Interviewer: The target is a DUF86 domain-containing protein from Chloroflexota: MTRGQQIYCRDILDRIRRIESYTSGGREAFIASELSQDGVIRSLEVIGEVVKRMDLSLLAQHPDIAWSDFAGFRDVLIHQYNNVRIDLVWRFAQEDLPALKQAVTALLRHLEDAADSSGALSDG

The starting antibody Fv, numbered sequentially along each chain, is: VH: QVQLQQWGAGLLKPSETLSLTCAVYGGSVRQFSWSWIRQPPGKGLEWIGEISLIELTFYNPSLKSRVTMSVDTSKNQFSLKVSSVTAADTAVYFCARKIGEYFGADVWGKGTTVTVSS VL: QSVLTQPPSASGTPGQRVSISCSGSSSNIGSHGVWWYQQLPGTAPKLLIFENNQRPSGVPDRFSGSKSGTSASLAISGLRSEDEADYYCAAFEKSSREGVFGTGTKVTVL

Modelled complex:
């Protein structure tokens, strides 16, 4: 249970790191690269699927994050793919994604601290 | 927490465009999805649509040809326009924060009464 | 157009239990969580129940929800005069990708 939730947190963080890599060349490079654009969009979809698997009690620790919107993101992107504005994807990656990264990092540390407390008791 | 304050013109003539604005306090308009719901006099609630993350929109199929939703990030606001209004568009209009994966609202504005004259 | 059907009214005396049904179809209640709203006279709706049976913070536990198949129910136990309001169920309709509300139920406290 707790280990599975740690894996989900790491999966989200790995996808955020991919988005950071795909956008590292700057805005103009991103706008010119369909490959980078598709990589970011796919990574956002995967983040949404992983959020669906996370415990609601953990997500509730960060109520300022729109977790249900992230959970639905794959469906929105698929059904509205012709209307996706790449400039807004760029802005989201630069300006909005860092709050998610911070929240998931804190959740991972919370889960690791809980596991360490259990391990400390058994380890002596 | 998040609070919503809404306003707009309350009296319109047929064929005019309804324009309503909702300001977000205690949060960022970019961080959530937002909905508009209306209630004709003496009737129930009708979902108009939503504007999601990265400003993707979903509209009630019966209204979608006339509805536009938008976000103004510099003012921390979101908006509804309904074109070519008729008396059938007379209602109280509510803005709301969406919280469900597909549907659902937890924070509501107080409502704006819109009357379309004959 | 997809519609969720509720009884137009329900009533009880203080302390009684009142239940409100909400009937839908496989493409809405059968596929997605049910939401319940309370609307006091002259006010905006307030969220009472989300995802069939969950209460937001601040909603008393005398409000409860349930779902079976394509139908849902809101129960109000220990009825109080302040519960006199209109109540709406709501769900996502997957066939048209829209939110749909129930027809509404006026609860009267006798």
């Amino acid at each position: 249970m707790t280990r599975g939730q740690q894996i989900y947190c790491r999966d989200i963080l790995d996808r955020i790191r991919r988005i950071e890599s795909y956008t590292s060349g700057g805005r103009e490079a991103f706008i010119a690269s369909e490959l980078s654009q598709d990589g970011v969009i796919r990574s956002l979809e995967v983040i949404g699927e992983v959020v669906k698997r996370m415990d609601l009690s953990l997500l509730a620790q960060h109520p300022d994050i729109a977790w249900s919107d992230f959970a639905g993101f794959r469906d929105v992107l698929i059904h509205q793919y012709n209307n996706v504005r790449i400039d807004l994807v760029w802005r989201f990656a630069q300006e909005d994604l860092p709050a998610l990264k911070q929240a998931v990092t804190a959740l991972l540390r919370h889960l690791e601290d809980a596991a360490d407390s259990s391990g400390a008791l058994s380890d002596g | 927490q998040v609070q919503l304050q809404q306003w707009g013109a309350g009296l319109l003539k047929p064929s005019e465009t309804l324009s309503l604005t909702c300001a977000v306090y205690g949060g960022s308009v970019r961080q959530f999805s937002w909905s508009w719901i209306r209630q004709p006099p003496g009737k129930g609630l009708e979902w108009i649509g939503e504007i999601s993350l990265i400003e993707l929109t979903f509209y009630n199929p019966s209204l979608k040809s006339r509805v536009t939703m938008s976000v103004d990030t510099s003012k921390n606001q979101f908006s509804l326009k309904v074109s070519s209004v008729t008396a059938a568009d007379t209602a109280v209009y509510f803005c709301a924060r969406k919280i469900g994966e597909y549907f659902g609202a937890d924070v509501w504005g107080k409502g704006t009464t819109v009357t379309v004259s004959s | 157009q997809s519609v969720l059907t509720q009884p137009p009214s329900a009533s009880g005396t203080p302390g009684q239990r009142v239940s409100i049904s909400c009937s839908g179809s496989s493409s809405n209640i059968g596929s997605h969580g049910v939401w319940w709203y309370q609307q006091l006279p002259g006010t905006a709706p307030k969220l009472l129940i989300f995802e069939n049976n969950q209460r937001p913070s601040g909603v008393p536990d005398r409000f409860s929800g349930s779902k079976s198949g394509t139908s849902a129910s809101l129960a109000i136990s220990g009825l109080r005069s302040e519960d006199e309001a209109d109540y709406y169920c709501a769900a996502f309709e997957k066939s048209s990708r829209e939110g749909v509300f129930g027809t509404g139920t006026k609860v009267t406290v006798l």

All structures and binding outcomes here are computed predictions, not measurements.

How does heavy-chain E to L at position 101 fare?

Designer: E101 forms a salt bridge with target K52 and rests against A71 and G72. The mutation is predicted to be severely damaging. No reliable bound structure emerges, but leucine's inability to pair with lysine is a likely cause.

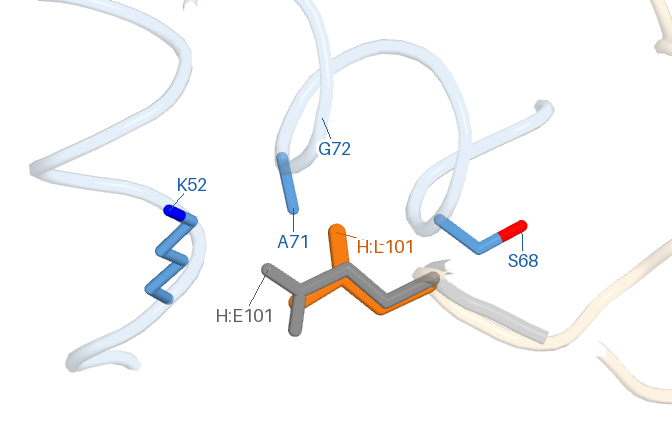
Heavy-chain E to L at position 101, with the old side chain gray, the new one orange and target K52, S68, A71 and G72 blue. Each close-up shows one of several predicted models, with close polar atoms joined by dashes; the text follows the consensus of the predictions, so the two can differ.

Interviewer: What about heavy-chain G to P at position 100 with light-chain R to F at position 97?

Designer: G100 grazes target S68 and D69, while R97 pairs with target D75 and leans on H79. This variant underperforms badly in silico. Its placement is uncertain, and neither mutation can be singled out.

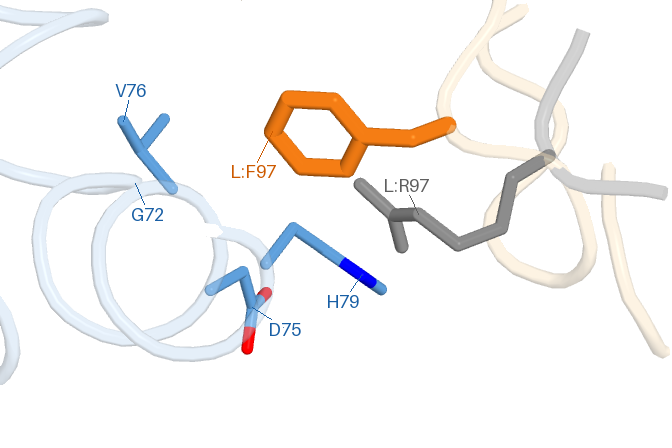
Light-chain R to F at position 97, near target G72, D75, V76 and H79.

Interviewer: And heavy-chain I to L at position 54?

Designer: I54, in CDR-H2, sits against target F73, L88 and F92. The variant far outperforms the starting design in silico and becomes the reference for subsequent mutations. Leucine keeps those contacts and adds V89. Branching farther from the backbone probably fits this hydrophobic patch better.

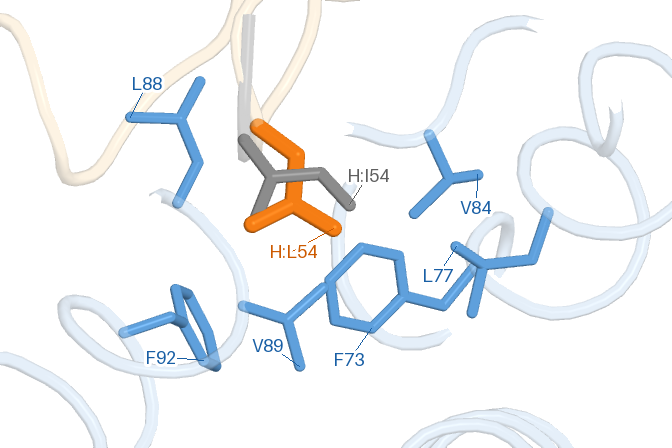
Heavy-chain I to L at position 54, near target F73, L88, V89 and F92.

Interviewer: What does heavy-chain Y to G at position 102 do?

Designer: Y102, in CDR-H3, lies against target D75. Replacing it is predicted to be damaging. Glycine makes no lasting contact, heavy-chain E101 leaves target A71 and G72, and the hydrogen bond to target S68 shifts from heavy-chain I99 to G100. The ring may help position the loop.

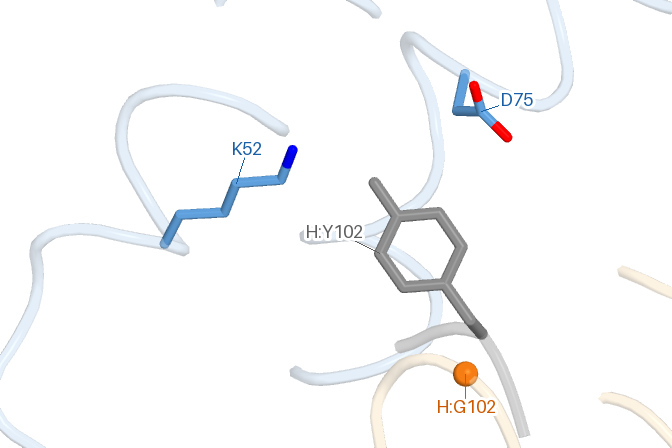
Heavy-chain Y to G at position 102, near target K52 and D75.

Interviewer: Suppose the heavy chain takes F to Y at position 32 and L to G at position 56?

Designer: F32 touches target D64 and A66, and L56 covers target V76, Q80, N83 and V84. The pair is predicted to be highly damaging, and the binder has no trustworthy placement. Losing leucine's broad contact is a plausible cause, though tyrosine may contribute.

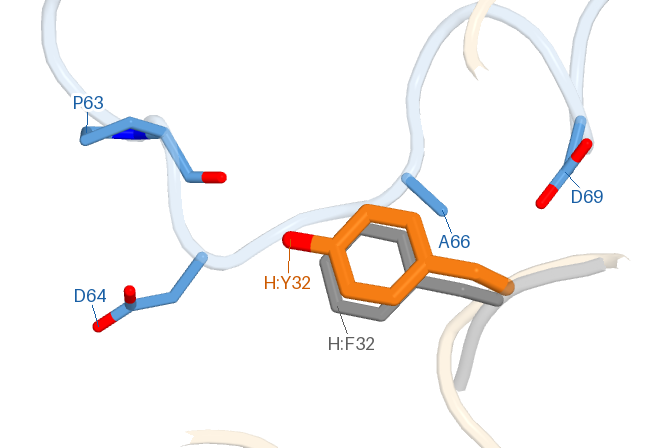
Heavy-chain F to Y at position 32, overlaid on the earlier design's pose, near target P63, D64, A66 and D69.

Interviewer: How about heavy-chain S to N at position 52?

Designer: S52 only brushes target V76. The mutation is predicted to be tolerated, with essentially no change, so the reference stays. Asparagine makes equally faint contact, while heavy-chain L54 loses target L88 and V89 at no evident cost.

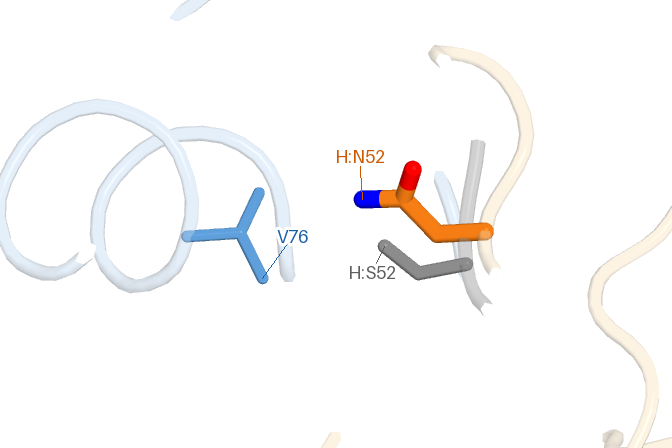
Heavy-chain S to N at position 52, near target V76.

Interviewer: What does heavy-chain E to L at position 101 do with L54 present?

Designer: E101 contacts target K52, A71 and G72, pairing with the lysine's charge. The variant greatly underperforms in silico. Leucine still touches K52 and A71, but the salt bridge disappears, as does the one between light-chain R97 and target D75. Contact apparently cannot replace charge.

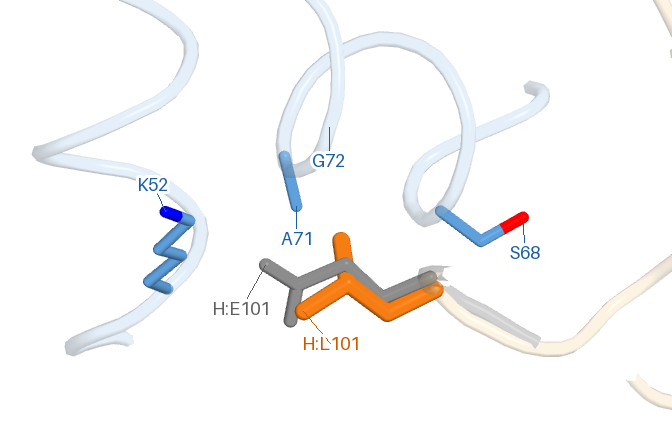
Heavy-chain E to L at position 101, near target K52, S68, A71 and G72.

Interviewer: And heavy-chain Q to R at position 31?

Designer: Q31, in CDR-H1, skims target D64, A66, D69 and A99. This mutation is predicted to be advantageous and joins the reference. Arginine forms a salt bridge with target D96 and a hydrogen bond to the E95 backbone. Its length and positive charge likely suit that acidic stretch of helix.

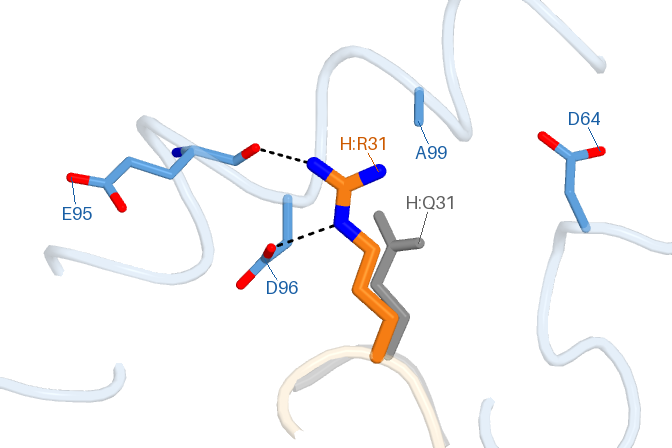
Heavy-chain Q to R at position 31, near target D64, E95, D96 and A99.

Interviewer: What comes of heavy-chain F to N at position 58?

Designer: F58 lies across target V76, H79 and Q80. In silico, the variant underperforms the reference. Asparagine scarcely reaches Q80, and heavy-chain R30 stops resting on target R91. A small polar group probably cannot cover this helix face as the ring does.

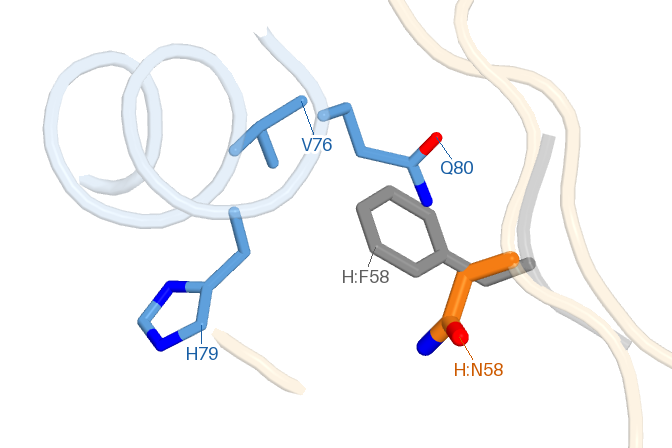
Heavy-chain F to N at position 58, near target V76, H79 and Q80.

Interviewer: How do heavy-chain I to H at position 99 and light-chain R to Y at position 97 fare together?

Designer: The I99 backbone hydrogen-bonds to target S68, while R97, in CDR-L3, pairs with target D75 and touches H79. The variant outperforms the reference in silico, so both mutations carry forward. Y97 keeps the H79 contact without the salt bridge, and H99 only grazes S68. Heavy-chain G100 and Y102 now hydrogen-bond to target S68 and D75 respectively, though heavy-chain E101 nears the like-charged D75 and heavy-chain L53 loses target F92. The rearranged bonds may explain the gain, but neither mutation can be credited alone.

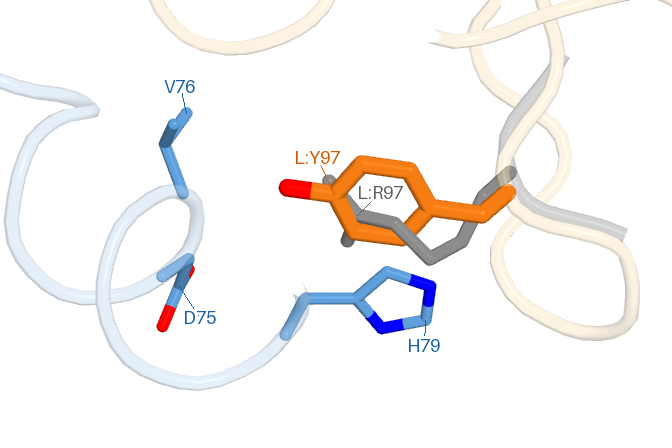
Light-chain R to Y at position 97, near target D75, V76 and H79.

Interviewer: And heavy-chain E to L at position 101 on this reference?

Designer: E101 still pairs with target K52 and touches A71 and G72, now with D75 nearby. The mutation is again predicted to be severely damaging. Leucine touches K52 and A71, and heavy-chain K98 loses its salt bridge to target D69. Attraction to K52 seems to outweigh any repulsion from D75.

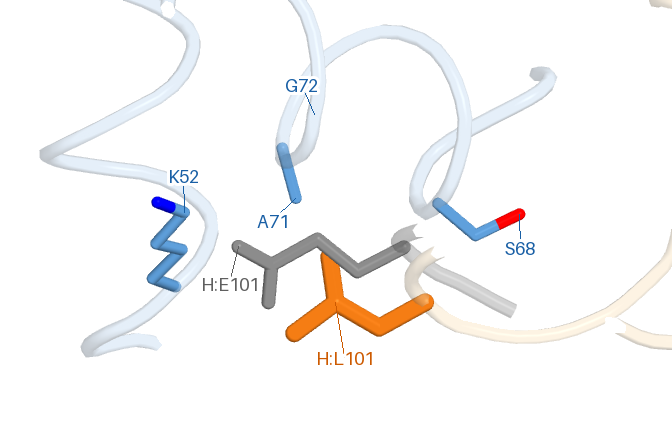
Heavy-chain E to L at position 101, near target K52, S68, A71 and G72.

Interviewer: What about heavy-chain L to P at position 53?

Designer: L53 presses against target D69 and F73. The variant underperforms by a wide margin in silico. Proline retains only D69, probably lacking the reach for F73, and may also strain CDR-H2.

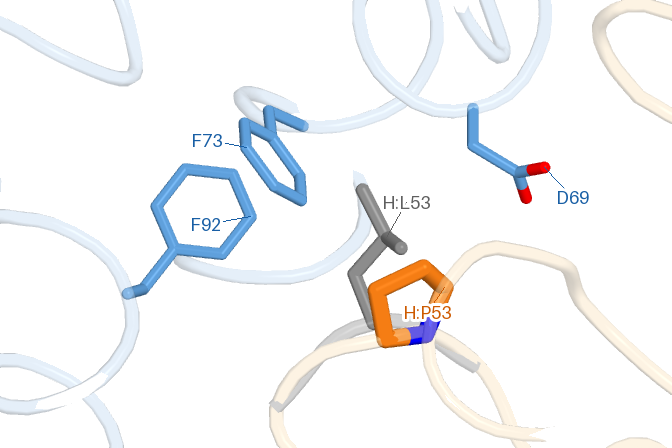
Heavy-chain L to P at position 53, near target D69, F73 and F92.

Interviewer: Suppose the heavy chain combines L to I at position 56 with E to L at position 101?

Designer: L56 spans target V76, Q80, N83 and V84, while E101 engages target K52, A71 and G72. Together the mutations are predicted to be very damaging. I56 keeps only V76 and Q80, and L101 only A71. Heavy-chain T57 also loses its hydrogen bond to target Q80. Since L101 is costly by itself, isoleucine's share is unclear.

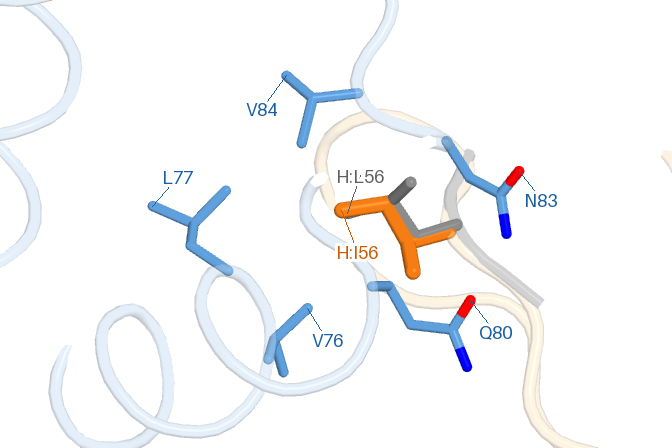
Heavy-chain L to I at position 56, near target V76, Q80, N83 and V84.

Interviewer: How does heavy-chain G to P at position 100 do alone?

Designer: G100 hydrogen-bonds through its backbone to target S68. In silico, the variant underperforms sharply. Proline actually adds backbone hydrogen bonds with target W67 and S68, so local contacts do not explain this. Its rigidity may shift the binder, as heavy-chain R30 and L56 both lose some packing.

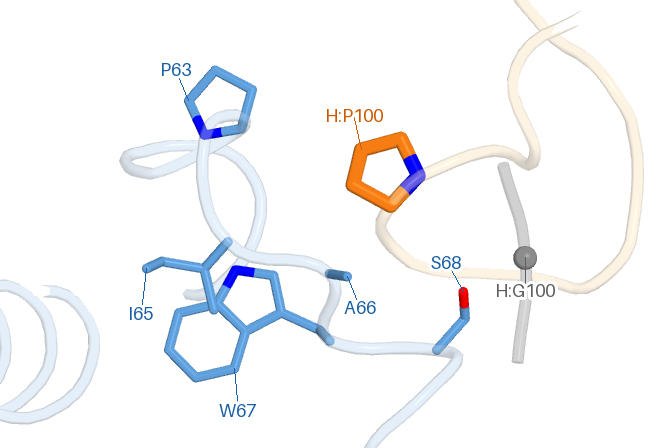
Heavy-chain G to P at position 100, with the old binder overlaid on the new pose, near target A66, W67 and S68.

Interviewer: And heavy-chain S to N at position 52 with heavy-chain F to Q at position 103?

Designer: S52 brushes target V76, and F103 has no persistent target contact. The combination is predicted to be strongly damaging. N52 stays marginal, Q103 meets target S68, and heavy-chain R30 and L54 shed contacts. Because N52 is tolerated on an earlier reference, suspicion falls on losing F103, which may support CDR-H3 from within.

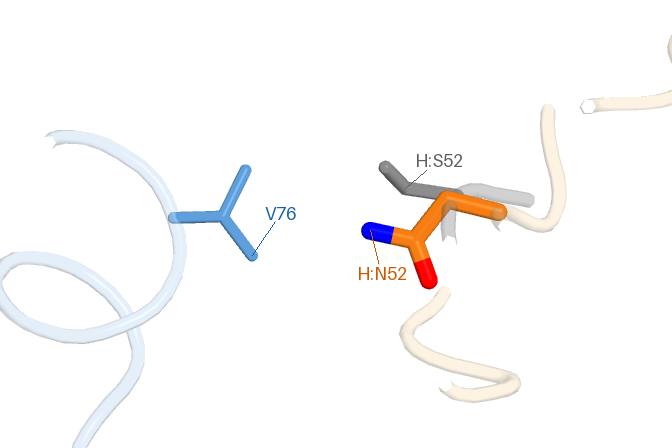
Heavy-chain S to N at position 52, near target V76.

Interviewer: Which design is best overall?

Designer: The one carrying heavy-chain R31, L54 and H99 with light-chain Y97, which far outperforms the start in silico: VH: QVQLQQWGAGLLKPSETLSLTCAVYGGSVRRFSWSWIRQPPGKGLEWIGEISLLELTFYNPSLKSRVTMSVDTSKNQFSLKVSSVTAADTAVYFCARKHGEYFGADVWGKGTTVTVSS VL: QSVLTQPPSASGTPGQRVSISCSGSSSNIGSHGVWWYQQLPGTAPKLLIFENNQRPSGVPDRFSGSKSGTSASLAISGLRSEDEADYYCAAFEKSSYEGVFGTGTKVTVL

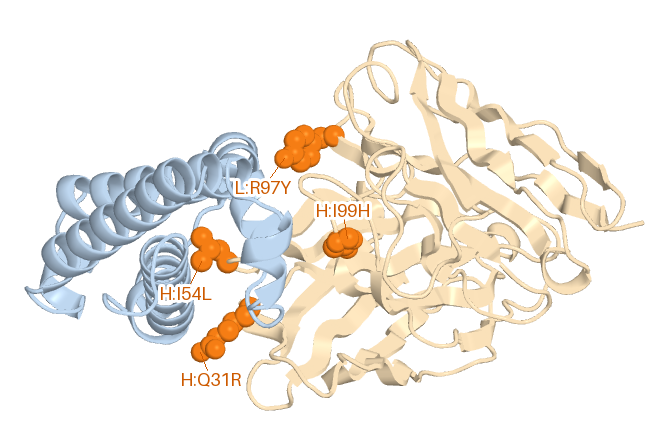
The whole final complex, with the target pale blue, the binder pale orange and side chains that differ from the start as orange spheres.

Interviewer: What does this target want from a binder?

Designer: The predictions favor hydrophobic packing flanked by matched charges. On the heavy chain, that means leucines at 53 and 54 for the target patch around F73, leucine at 56 for target V76 and V84, and an aromatic ring at 58 for target H79 and Q80. Heavy-chain arginines at 30 and 31 complement target E95 and D96, lysine at 98 meets target D69, and glutamate at 101, the best-supported preference, pairs with target K52. Heavy-chain Y102 suits target D75, while heavy-chain H99 and light-chain Y97 are supported only as a pair.

The predictions disfavor heavy-chain proline at 53 or 100, leucine at 101, and small replacements for the rings at 58 and 102. Less certainly, they favor keeping heavy-chain F103, even though it makes no steady contact with the target.